Single-residue edits to a nanobody against an archaeal Lrp/AsnC family regulator

The target was an Lrp/AsnC family transcriptional regulator from Archaea.

Target sequence: MPPFHWYLEGDRVVLNAYVLIKVASGHEKPVLSKLRELNNVDCADLVYGIYDIILKVSVKNVEELDDFVFGVIRQMEGVMETMTCICSGGEKDESS

Starting nanobody, numbered sequentially along the chain: QVQLQESGGGLVQPGGSLRLSCAASGFTFSDHNMSWVRQAPGEGREWVSSINDSGTSAFYAKSVKGRFTIARDNVKNTLYLLMDSLKSDDTAVYYCAKIGSGPGPEGWSWGQGTQVTVSS

Folding the sequences together gives this model.
Amino acid sequence: MPPFHWYLEGDRVVLNAYVLIKVASGHEKPVLSKLRELNNVDCADLVYGIYDIILKVSVKNVEELDDFVFGVIRQMEGVMETMTCICSGGEKDESS
Amino acid sequence: QVQLQESGGGLVQPGGSLRLSCAASGFTFSDHNMSWVRQAPGEGREWVSSINDSGTSAFYAKSVKGRFTIARDNVKNTLYLLMDSLKSDDTAVYYCAKIGSGPGPEGWSWGQGTQVTVSS
């Protein structure tokens, strides 16, 4: 499929991002399970490193991304820190 | 002091509809994200939906997406939950919550809840 979606203007704009999540000890599986129940989460996985979970999200724009991270993800029991990485391709909508 | 008063619960048949309301006072309602959380008998609290301060972003648990709609009226300082296609699994006490400024649910303020019962 040609990548002509970056020329389409409208109310439906898709921004892709990865969110890295650090959780309190013992909360890895409960938080992962809850993340997979969220409507906007494309995938979520346990990872090794400074962070415990990586998830991929699709939202309309940067404002909705901030609302999702701060209003939903960070509000889960056991979530300590988050780091948001906006995908390079998603920035073509210039909403950020 | 923050006050949240839920209303609109009741007994309904499966497939029925209800509208919950939450009257808010004691804080600047339009500056705060709000949430609905439910608790069935003998279970922990389950997040249902959240809405940002302006009402432009709303998020749902997968279990209610497409059936429930969260809304707010920042002039009347009221949060709503419109519930359609109700199922027995939706039976719970529904709480209105003011989301805190810090991470996690520790800083949330809660109403007293309203009972929703979907007949078997």
């Amino acid at each position: 499929m040609p990548p002509f979606h970056w020329y389409l203007e409208g109310d439906r704009v898709v921004l892709n991002a990865y969110v890295l999540i650090k959780v309190a000890s013992g909360h890895e599986k409960p938080v992962l399970s809850k993340l997979r129940e969220l409507n906007n989460v494309d995938c979520a996985d346990l990872v090794y490193g400074i962070y415990d979970i990586i998830l991929k999200v699709s939202v309309k724009n940067v404002e909705e991304l901030d609302d999702f991270v701060f209003g939903v993800i960070r509000q889960m029991e056991g979530v300590m820190e988050t780091m948001t990485c906006i995908c390079s391709g998603g920035e073509k909508d210039e909403s950020s | 002091q923050v006050q949240l008063q839920e209303s609109g619960g009741g007994l309904v048949q499966p497939g029925g509809s209800l509208r919950l309301s939450c009257a808010a006072s004691g804080f600047t309602f339009s500056d705060h994200n709000m949430s609905w959380v439910r608790q069935a008998p003998g279970e922990g609290r389950e997040w249902v939906s959240s809405i940002n301060d302006s009402g432009t972003s709303a998020f749902y648990a997968k279990s209610v997406k497409g059936r429930f709609t969260i809304a707010r009226d920042n002039v009347k300082n009221t949060l709503y939950l419109l519930m359609d296609s109700l199922k027995s699994d939706d039976t719970a006490v529904y709480y209105c919550a003011k989301i805190g400024s810090g991470p996690g649910p520790e800083g949330w303020s809660w109403g007293q809840g309203t009972q929703v019962t979907v007949s078997s």

Every structure and binding outcome described here came from computation rather than from experimental measurement.

1. The predicted outcome of Gly104Tyr, in the nanobody's CDR3, was a large loss of binding. The backbone of Gly104 had formed a hydrogen bond with the backbone of target Arg74, whereas the mutant could not be placed reliably on the target. Glycine allows close approach and backbone angles that other residues disfavor, and a bulky tyrosine may have denied the loop either. The starting design remained the incumbent, meaning the best design so far and the parent of the next mutant.

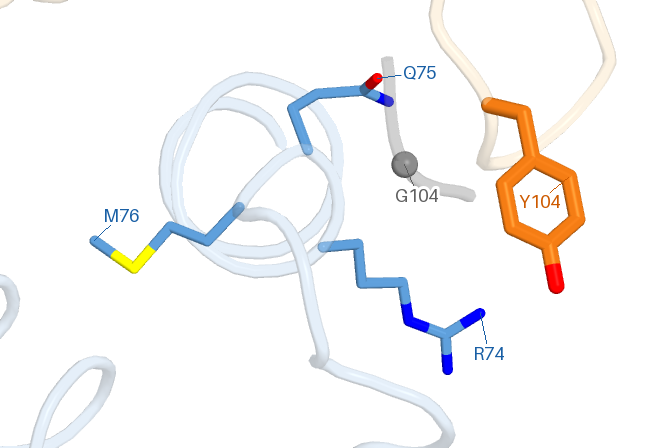
Gly104Tyr laid onto the earlier design's pose, with the old residue in gray, the new one in orange and target Arg74, Gln75 and Met76 in blue. Dashes in these pictures mark polar contacts in a single prediction; the text counts only contacts that most of the models share.

2. For the Ser101Asp mutant, also in CDR3, binding was expected to be stronger than the incumbent's. Neither serine nor aspartate made a persistent contact with the target, so the contacts did not explain the gain. An indirect effect on the loop's shape or charge was possible. The edit was carried forward.

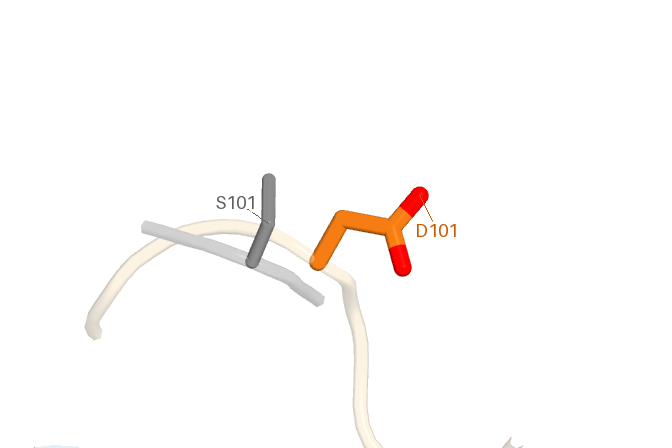
Ser101Asp in the nanobody, with no target residue near enough to be drawn.

3. The CDR2 edit Phe59Lys was predicted to leave the incumbent the better binder by far. Phe59 had rested against Glu64, Asp67, Phe68 and Val72 on a helical stretch of the target, and with lysine no dependable binding arrangement emerged. Although a positive charge might seem suited to the two acidic residues, it apparently could not replace a flat, nonpolar ring lying against Phe68 and Val72. Phe59 was retained.

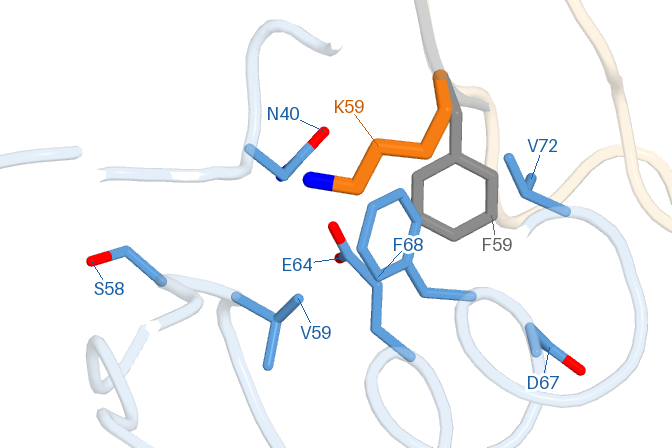
Phe59Lys laid onto the earlier design's pose, with target residues including Glu64, Asp67, Phe68 and Val72.

4. Carrying Gly102Arg in CDR3, the nanobody was predicted to bind the target much less readily. Gly102 only grazed target Gln75 in the incumbent, yet the arginine mutant had no well-defined position on the target. So light a contact suggested that the glycine mattered for the loop conformation it permitted, which a side chain could disturb. The edit was dropped.

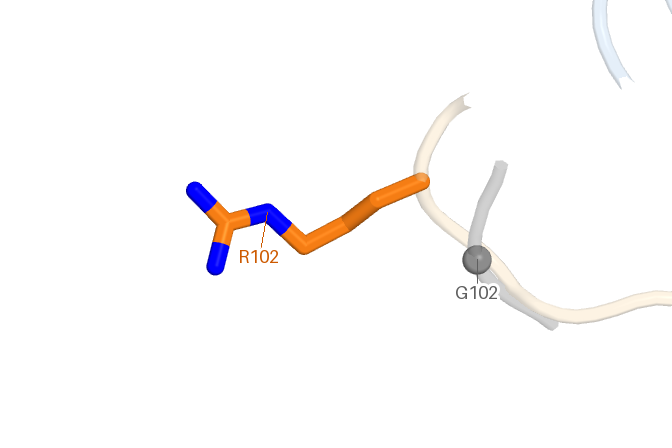
Gly102Arg in the nanobody, with no target residue within drawing distance.

5. In the model, the CDR3 mutant Ile99Gln engaged the target more strongly than the incumbent did. Isoleucine had packed against target Gln75. Glutamine preserved that contact and added a hydrogen bond to the backbone of target Gly71. Its longer side chain ends in an amide, which probably suited a spot where glycine leaves the target's main chain accessible to a polar partner. This mutant became the incumbent, now bearing both Gln99 and Asp101.

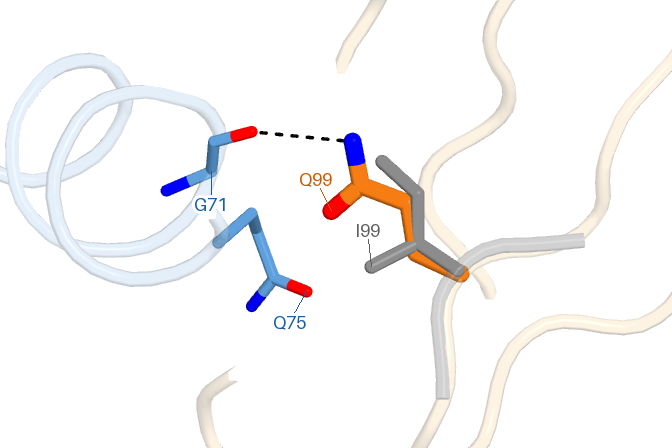
Ile99Gln beside target Gly71 and Gln75.

6. With Ala58Asn in place in CDR2, the nanobody was predicted to underperform the incumbent. Alanine had brushed target Glu64, while asparagine made no lasting contact. The new amide thus found no partner on the target, although the loss of such a marginal contact was a thin explanation for the decline. Ala58 stayed.

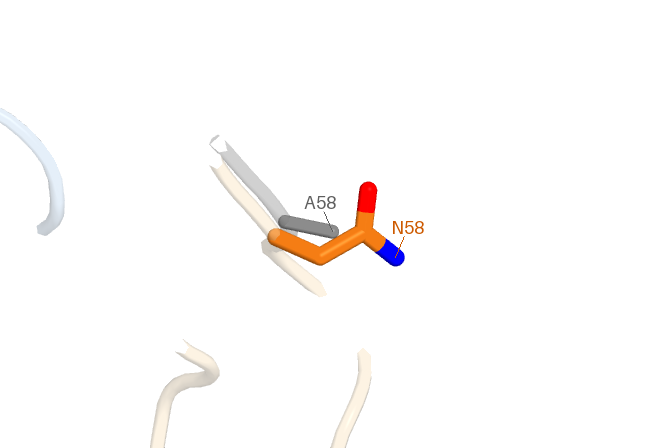
Ala58Asn in the nanobody, with no target residue close enough to appear.

7. The computed outcome of Gln99Thr was a large loss of binding to the target. The hydrogen bond to the backbone of target Gly71 disappeared, and the packing against target Gln75 dwindled to a faint touch. Threonine can form hydrogen bonds, but its short, branched side chain presumably could not span the distance that glutamine did. Polarity seemed useful here only with sufficient reach, and Gln99 was kept.

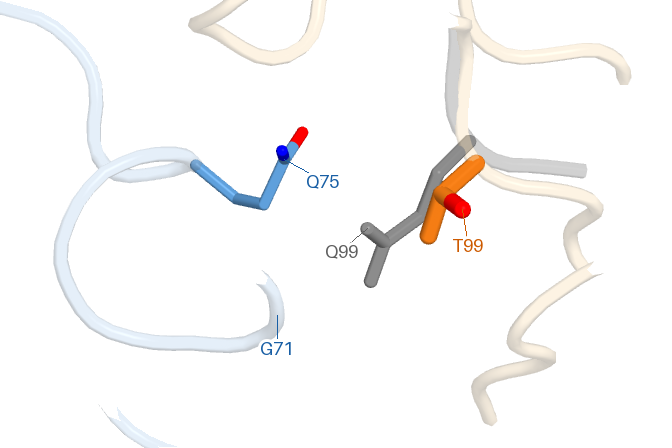
Gln99Thr with target Gly71 and Gln75.

8. For the Ala58Arg mutant, binding was expected to be on par with the incumbent's. Arginine, like alanine, made only glancing contact with target Glu64, and the opposite charges yielded no salt bridge. Its tolerance at this position also argued against size alone as the reason asparagine had fared worse. The incumbent was unchanged.

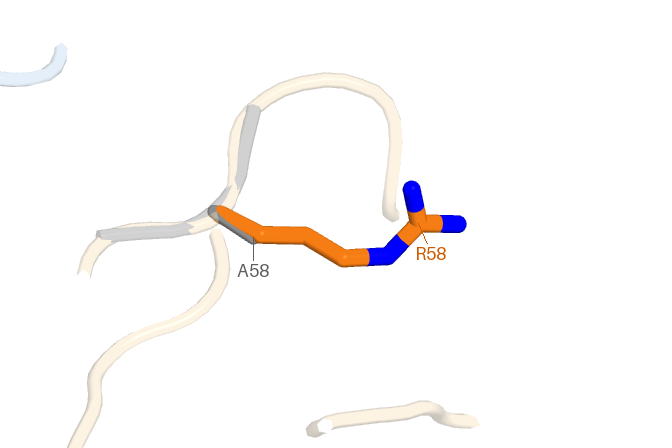
Ala58Arg in the nanobody, with no target residue near enough to be shown.

9. The CDR3 edit Pro105Tyr left the incumbent much the better binder in the prediction. Proline had lain against Glu77 in a target loop, whereas tyrosine merely skimmed target Gln75. The hydrogen bond from the backbone of nanobody Gly102 to Gln75, present in the incumbent, was lost as well. This change three residues away suggested that proline's constrained ring helped shape CDR3 in addition to providing a contact. The edit was rejected.

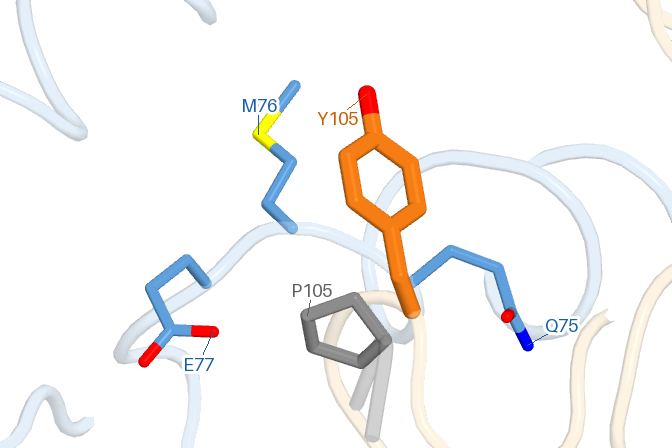
Pro105Tyr beside target Gln75, Met76 and Glu77.

10. With Gln99Pro in place, the nanobody was predicted to fall far short of the incumbent. Glutamine had bonded to the backbone of target Gly71 and packed against Gln75, but the proline mutant gave no trustworthy complex. Proline has no side-chain group able to make that bond, and its restricted backbone may also have distorted the base of CDR3. Gln99 again stayed.

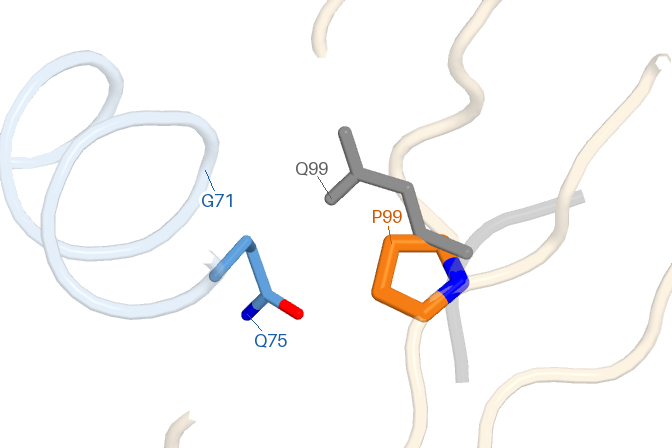
Gln99Pro with target Gly71 and Gln75.

11. The predicted outcome of Phe59Glu was a severe loss of binding. The ring's contacts with target Glu64, Asp67, Phe68 and Val72 gave way to an uncertain placement of the nanobody. Glutamate would bring negative charge close to two acidic residues, but lysine had also fared very poorly, so removal of the phenyl ring was the likelier common cause. The edit was discarded.

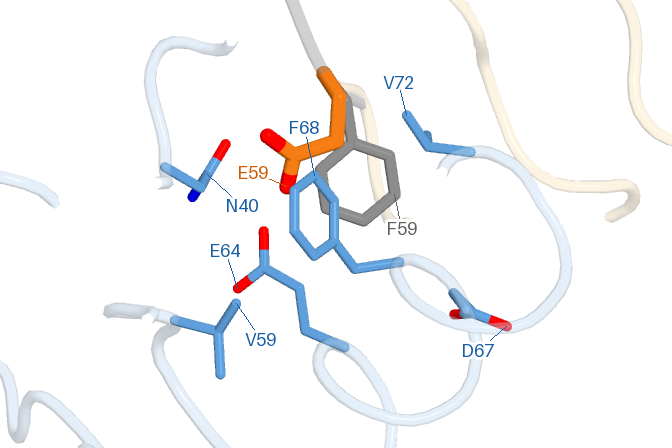
Phe59Glu laid onto the earlier design's pose, with target residues including Glu64, Asp67, Phe68 and Val72.

12. For the Gly102Thr mutant, binding was expected to be weaker than the incumbent's. The glycine's backbone hydrogen bond to target Gln75 was reduced to a slight touch, while neighboring nanobody Pro103 gained packing against target Arg74. The loop appeared to have adjusted around the new side chain, trading one contact for another at a net cost. As with arginine, the result suggested a need for glycine's conformational freedom, and Gly102 was retained.

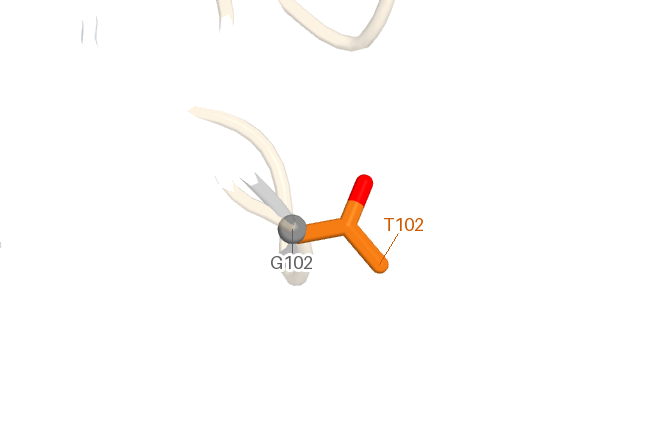
Gly102Thr in the nanobody, with no target residue close enough to be drawn.

13. The computed outcome of Asn33Ser, in CDR1, was a large loss of binding. Asparagine had only just reached target Gly71, and the shorter serine made no consistent contact. Nanobody Gln99 also ceased to pack against target Gln75. Shortening the side chain may have left this part of the interface underfilled, although the contact changes were modest for so large an effect. Serine was not adopted.

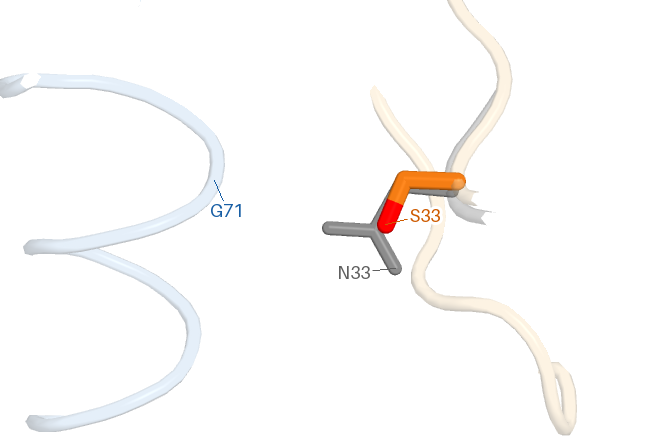
Asn33Ser with target Gly71.

14. For the CDR2 mutant Ser57Gly, binding was expected to be far weaker than the incumbent's. Serine had both hydrogen-bonded to and packed against target Asp67, and without it the nanobody found no convincing position on the target. A small hydroxyl group is a good donor to a carboxylate, so its removal was a plausible cause, perhaps compounded by greater flexibility in CDR2. Ser57 was kept.

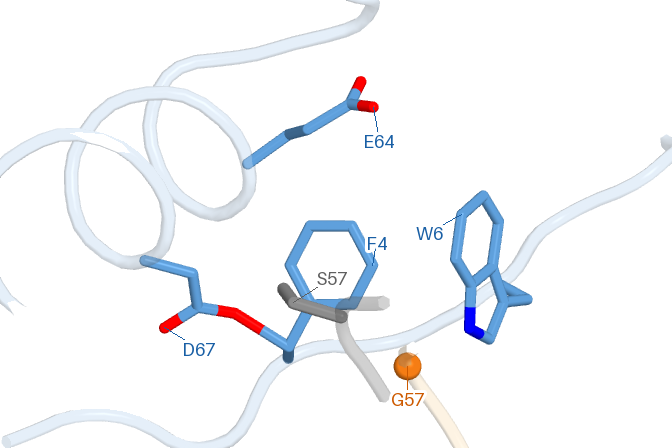
Ser57Gly with target Phe4, Trp6, Glu64 and Asp67.

15. The edit Asn33Thr was predicted to leave the incumbent the better binder. Threonine touched target Gly71 lightly, as asparagine had, so the contacts did not account for the difference. The penalty was milder than with serine, consistent with threonine's extra methyl group filling some space while still lacking asparagine's length. The edit was not carried forward.

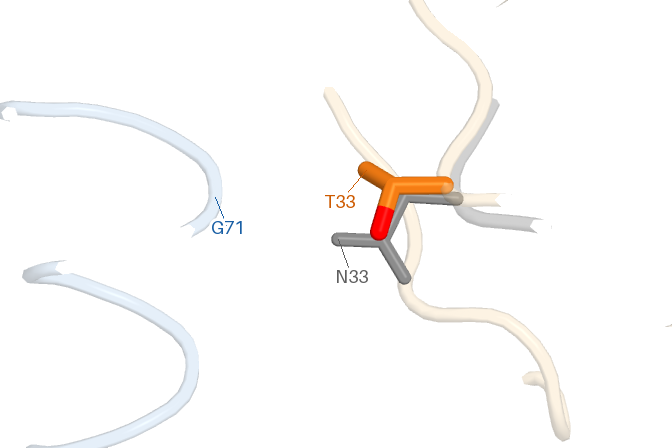
Asn33Thr beside target Gly71.

16. Bearing Pro105Asn, the nanobody was predicted to bind the target far less readily. Proline had packed against target Glu77, whereas the mutant's bound arrangement was too uncertain for contacts to be assigned. A small polar residue had now fared poorly here, as had a large aromatic one. This strengthened the inference that proline's backbone constraint was the important property, and Pro105 stayed.

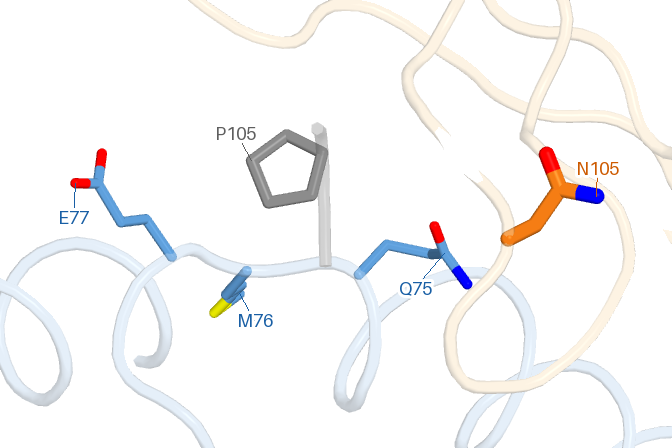
Pro105Asn laid onto the earlier design's pose, with target Gln75, Met76 and Glu77.

17. In the model, the Phe59Tyr mutant engaged the target far less strongly than the incumbent did. Tyrosine adds only a hydroxyl to the ring that had nestled among target Glu64, Asp67, Phe68 and Val72, yet no reliable complex was obtained. The site may have lacked room for that group, or buried it without a hydrogen-bonding partner. Aromatic character alone appeared insufficient, and Phe59 was retained.

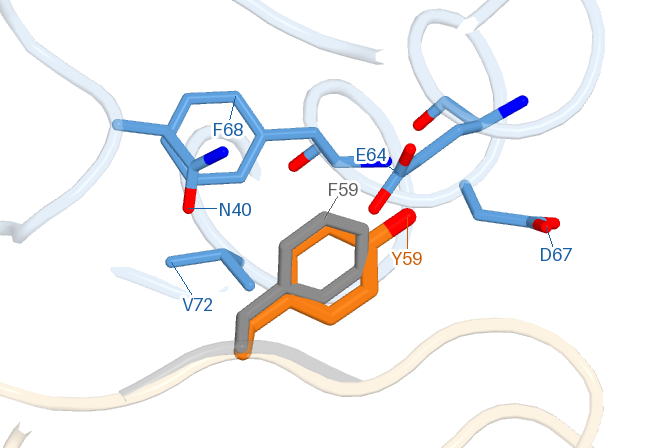
Phe59Tyr laid onto the earlier design's pose, with target Asn40, Glu64, Asp67, Phe68 and Val72.

18. With Asn33Phe in place, the nanobody was predicted to outperform the incumbent. Where asparagine had scarcely met target Gly71, phenylalanine packed against both Gly71 and Asp67. Glycine leaves a shallow hollow on a helix surface, and a broad ring probably covered it better than asparagine, threonine or serine could. Nanobody Gln99 lost its packing against target Gln75, as it had with Asn33Ser, so that loss alone was unlikely to explain the serine result. The mutant became the incumbent.

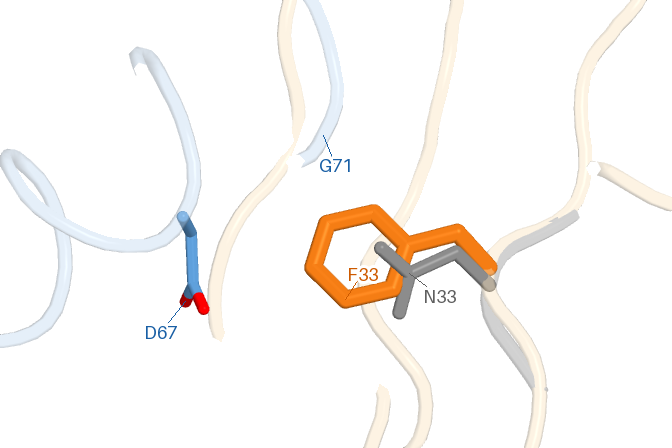
Asn33Phe beside target Asp67 and Gly71.

19. The predicted outcome of Phe59Leu was a large loss of binding to the target. Phenylalanine had still contacted target Glu64, Asp67, Phe68 and Val72 in the new incumbent, but the leucine mutant could not be positioned with any certainty. Leucine is nonpolar, though smaller and branched, which suggested that this site required the size and flat shape of the phenyl ring as well as its hydrophobicity. The edit was rejected.

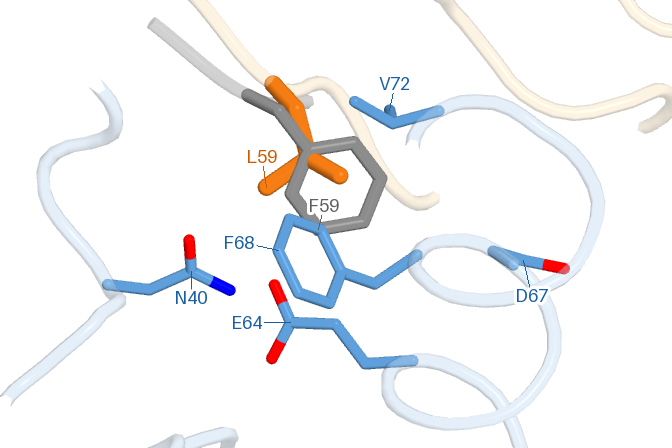
Phe59Leu with target Asn40, Glu64, Asp67, Phe68 and Val72.

The best design overall was mutant 18, which combined Asn33Phe, Ile99Gln and Ser101Asp. It was predicted to bind far better than the starting nanobody, and its interface was modeled with confidence.

Final sequence: QVQLQESGGGLVQPGGSLRLSCAASGFTFSDHFMSWVRQAPGEGREWVSSINDSGTSAFYAKSVKGRFTIARDNVKNTLYLLMDSLKSDDTAVYYCAKQGDGPGPEGWSWGQGTQVTVSS

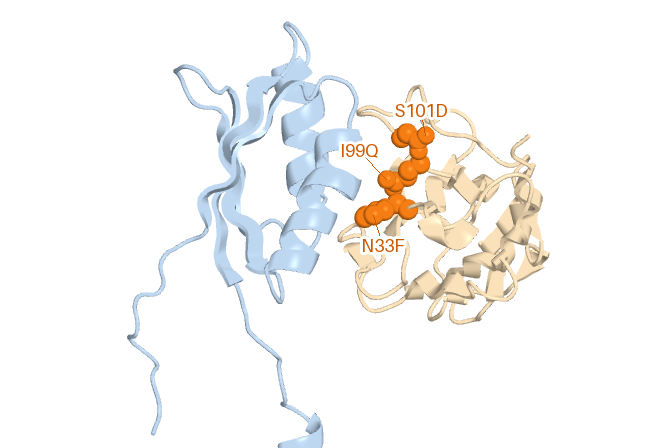
The whole final complex, with the target in pale blue, the nanobody in pale orange and the side chains that differ from the start as orange spheres.

Taken together, the predictions favored a binder that fitted closely against the target's helical surface from Glu64 to Gln75. On the nanobody, they called for phenylalanine at position 59, against target Glu64, Asp67, Phe68 and Val72, and for a large ring at position 33, over target Asp67 and Gly71. The preferred polar side chains were those that reached a definite partner: Ser57 bonded to target Asp67, and Gln99 to the backbone of target Gly71. In CDR3, the predictions favored Gly102 and Gly104, whose backbones bonded to target Gln75 and Arg74 respectively, and Pro105 against target Glu77. Nanobody Asp101 was also preferred, for reasons the contacts did not reveal.

Other nanobody residues contributed to the modeled interface but were never varied, so their preferences remained untested. Asn52 bonded to target Asp67, and Trp108 to target Gln75. From the framework, Trp47 packed against target Leu38 and Val72, while Tyr60, Lys62 and Lys65 met the target segment from Arg36 to Asn39.

The predictions argued against replacing nanobody Phe59, even with tyrosine or leucine, and against short side chains at position 33, threonine or proline at 99, and removal of the Ser57 side chain. They likewise disfavored adding side chains at Gly102 or Gly104 and giving up Pro105. Position 58 tolerated arginine but not asparagine. Placing a positive charge near the target's acidic residues brought no predicted gain at either 58 or 59, suggesting that close fit and well-placed hydrogen bonds counted for more on this surface than charge complementarity.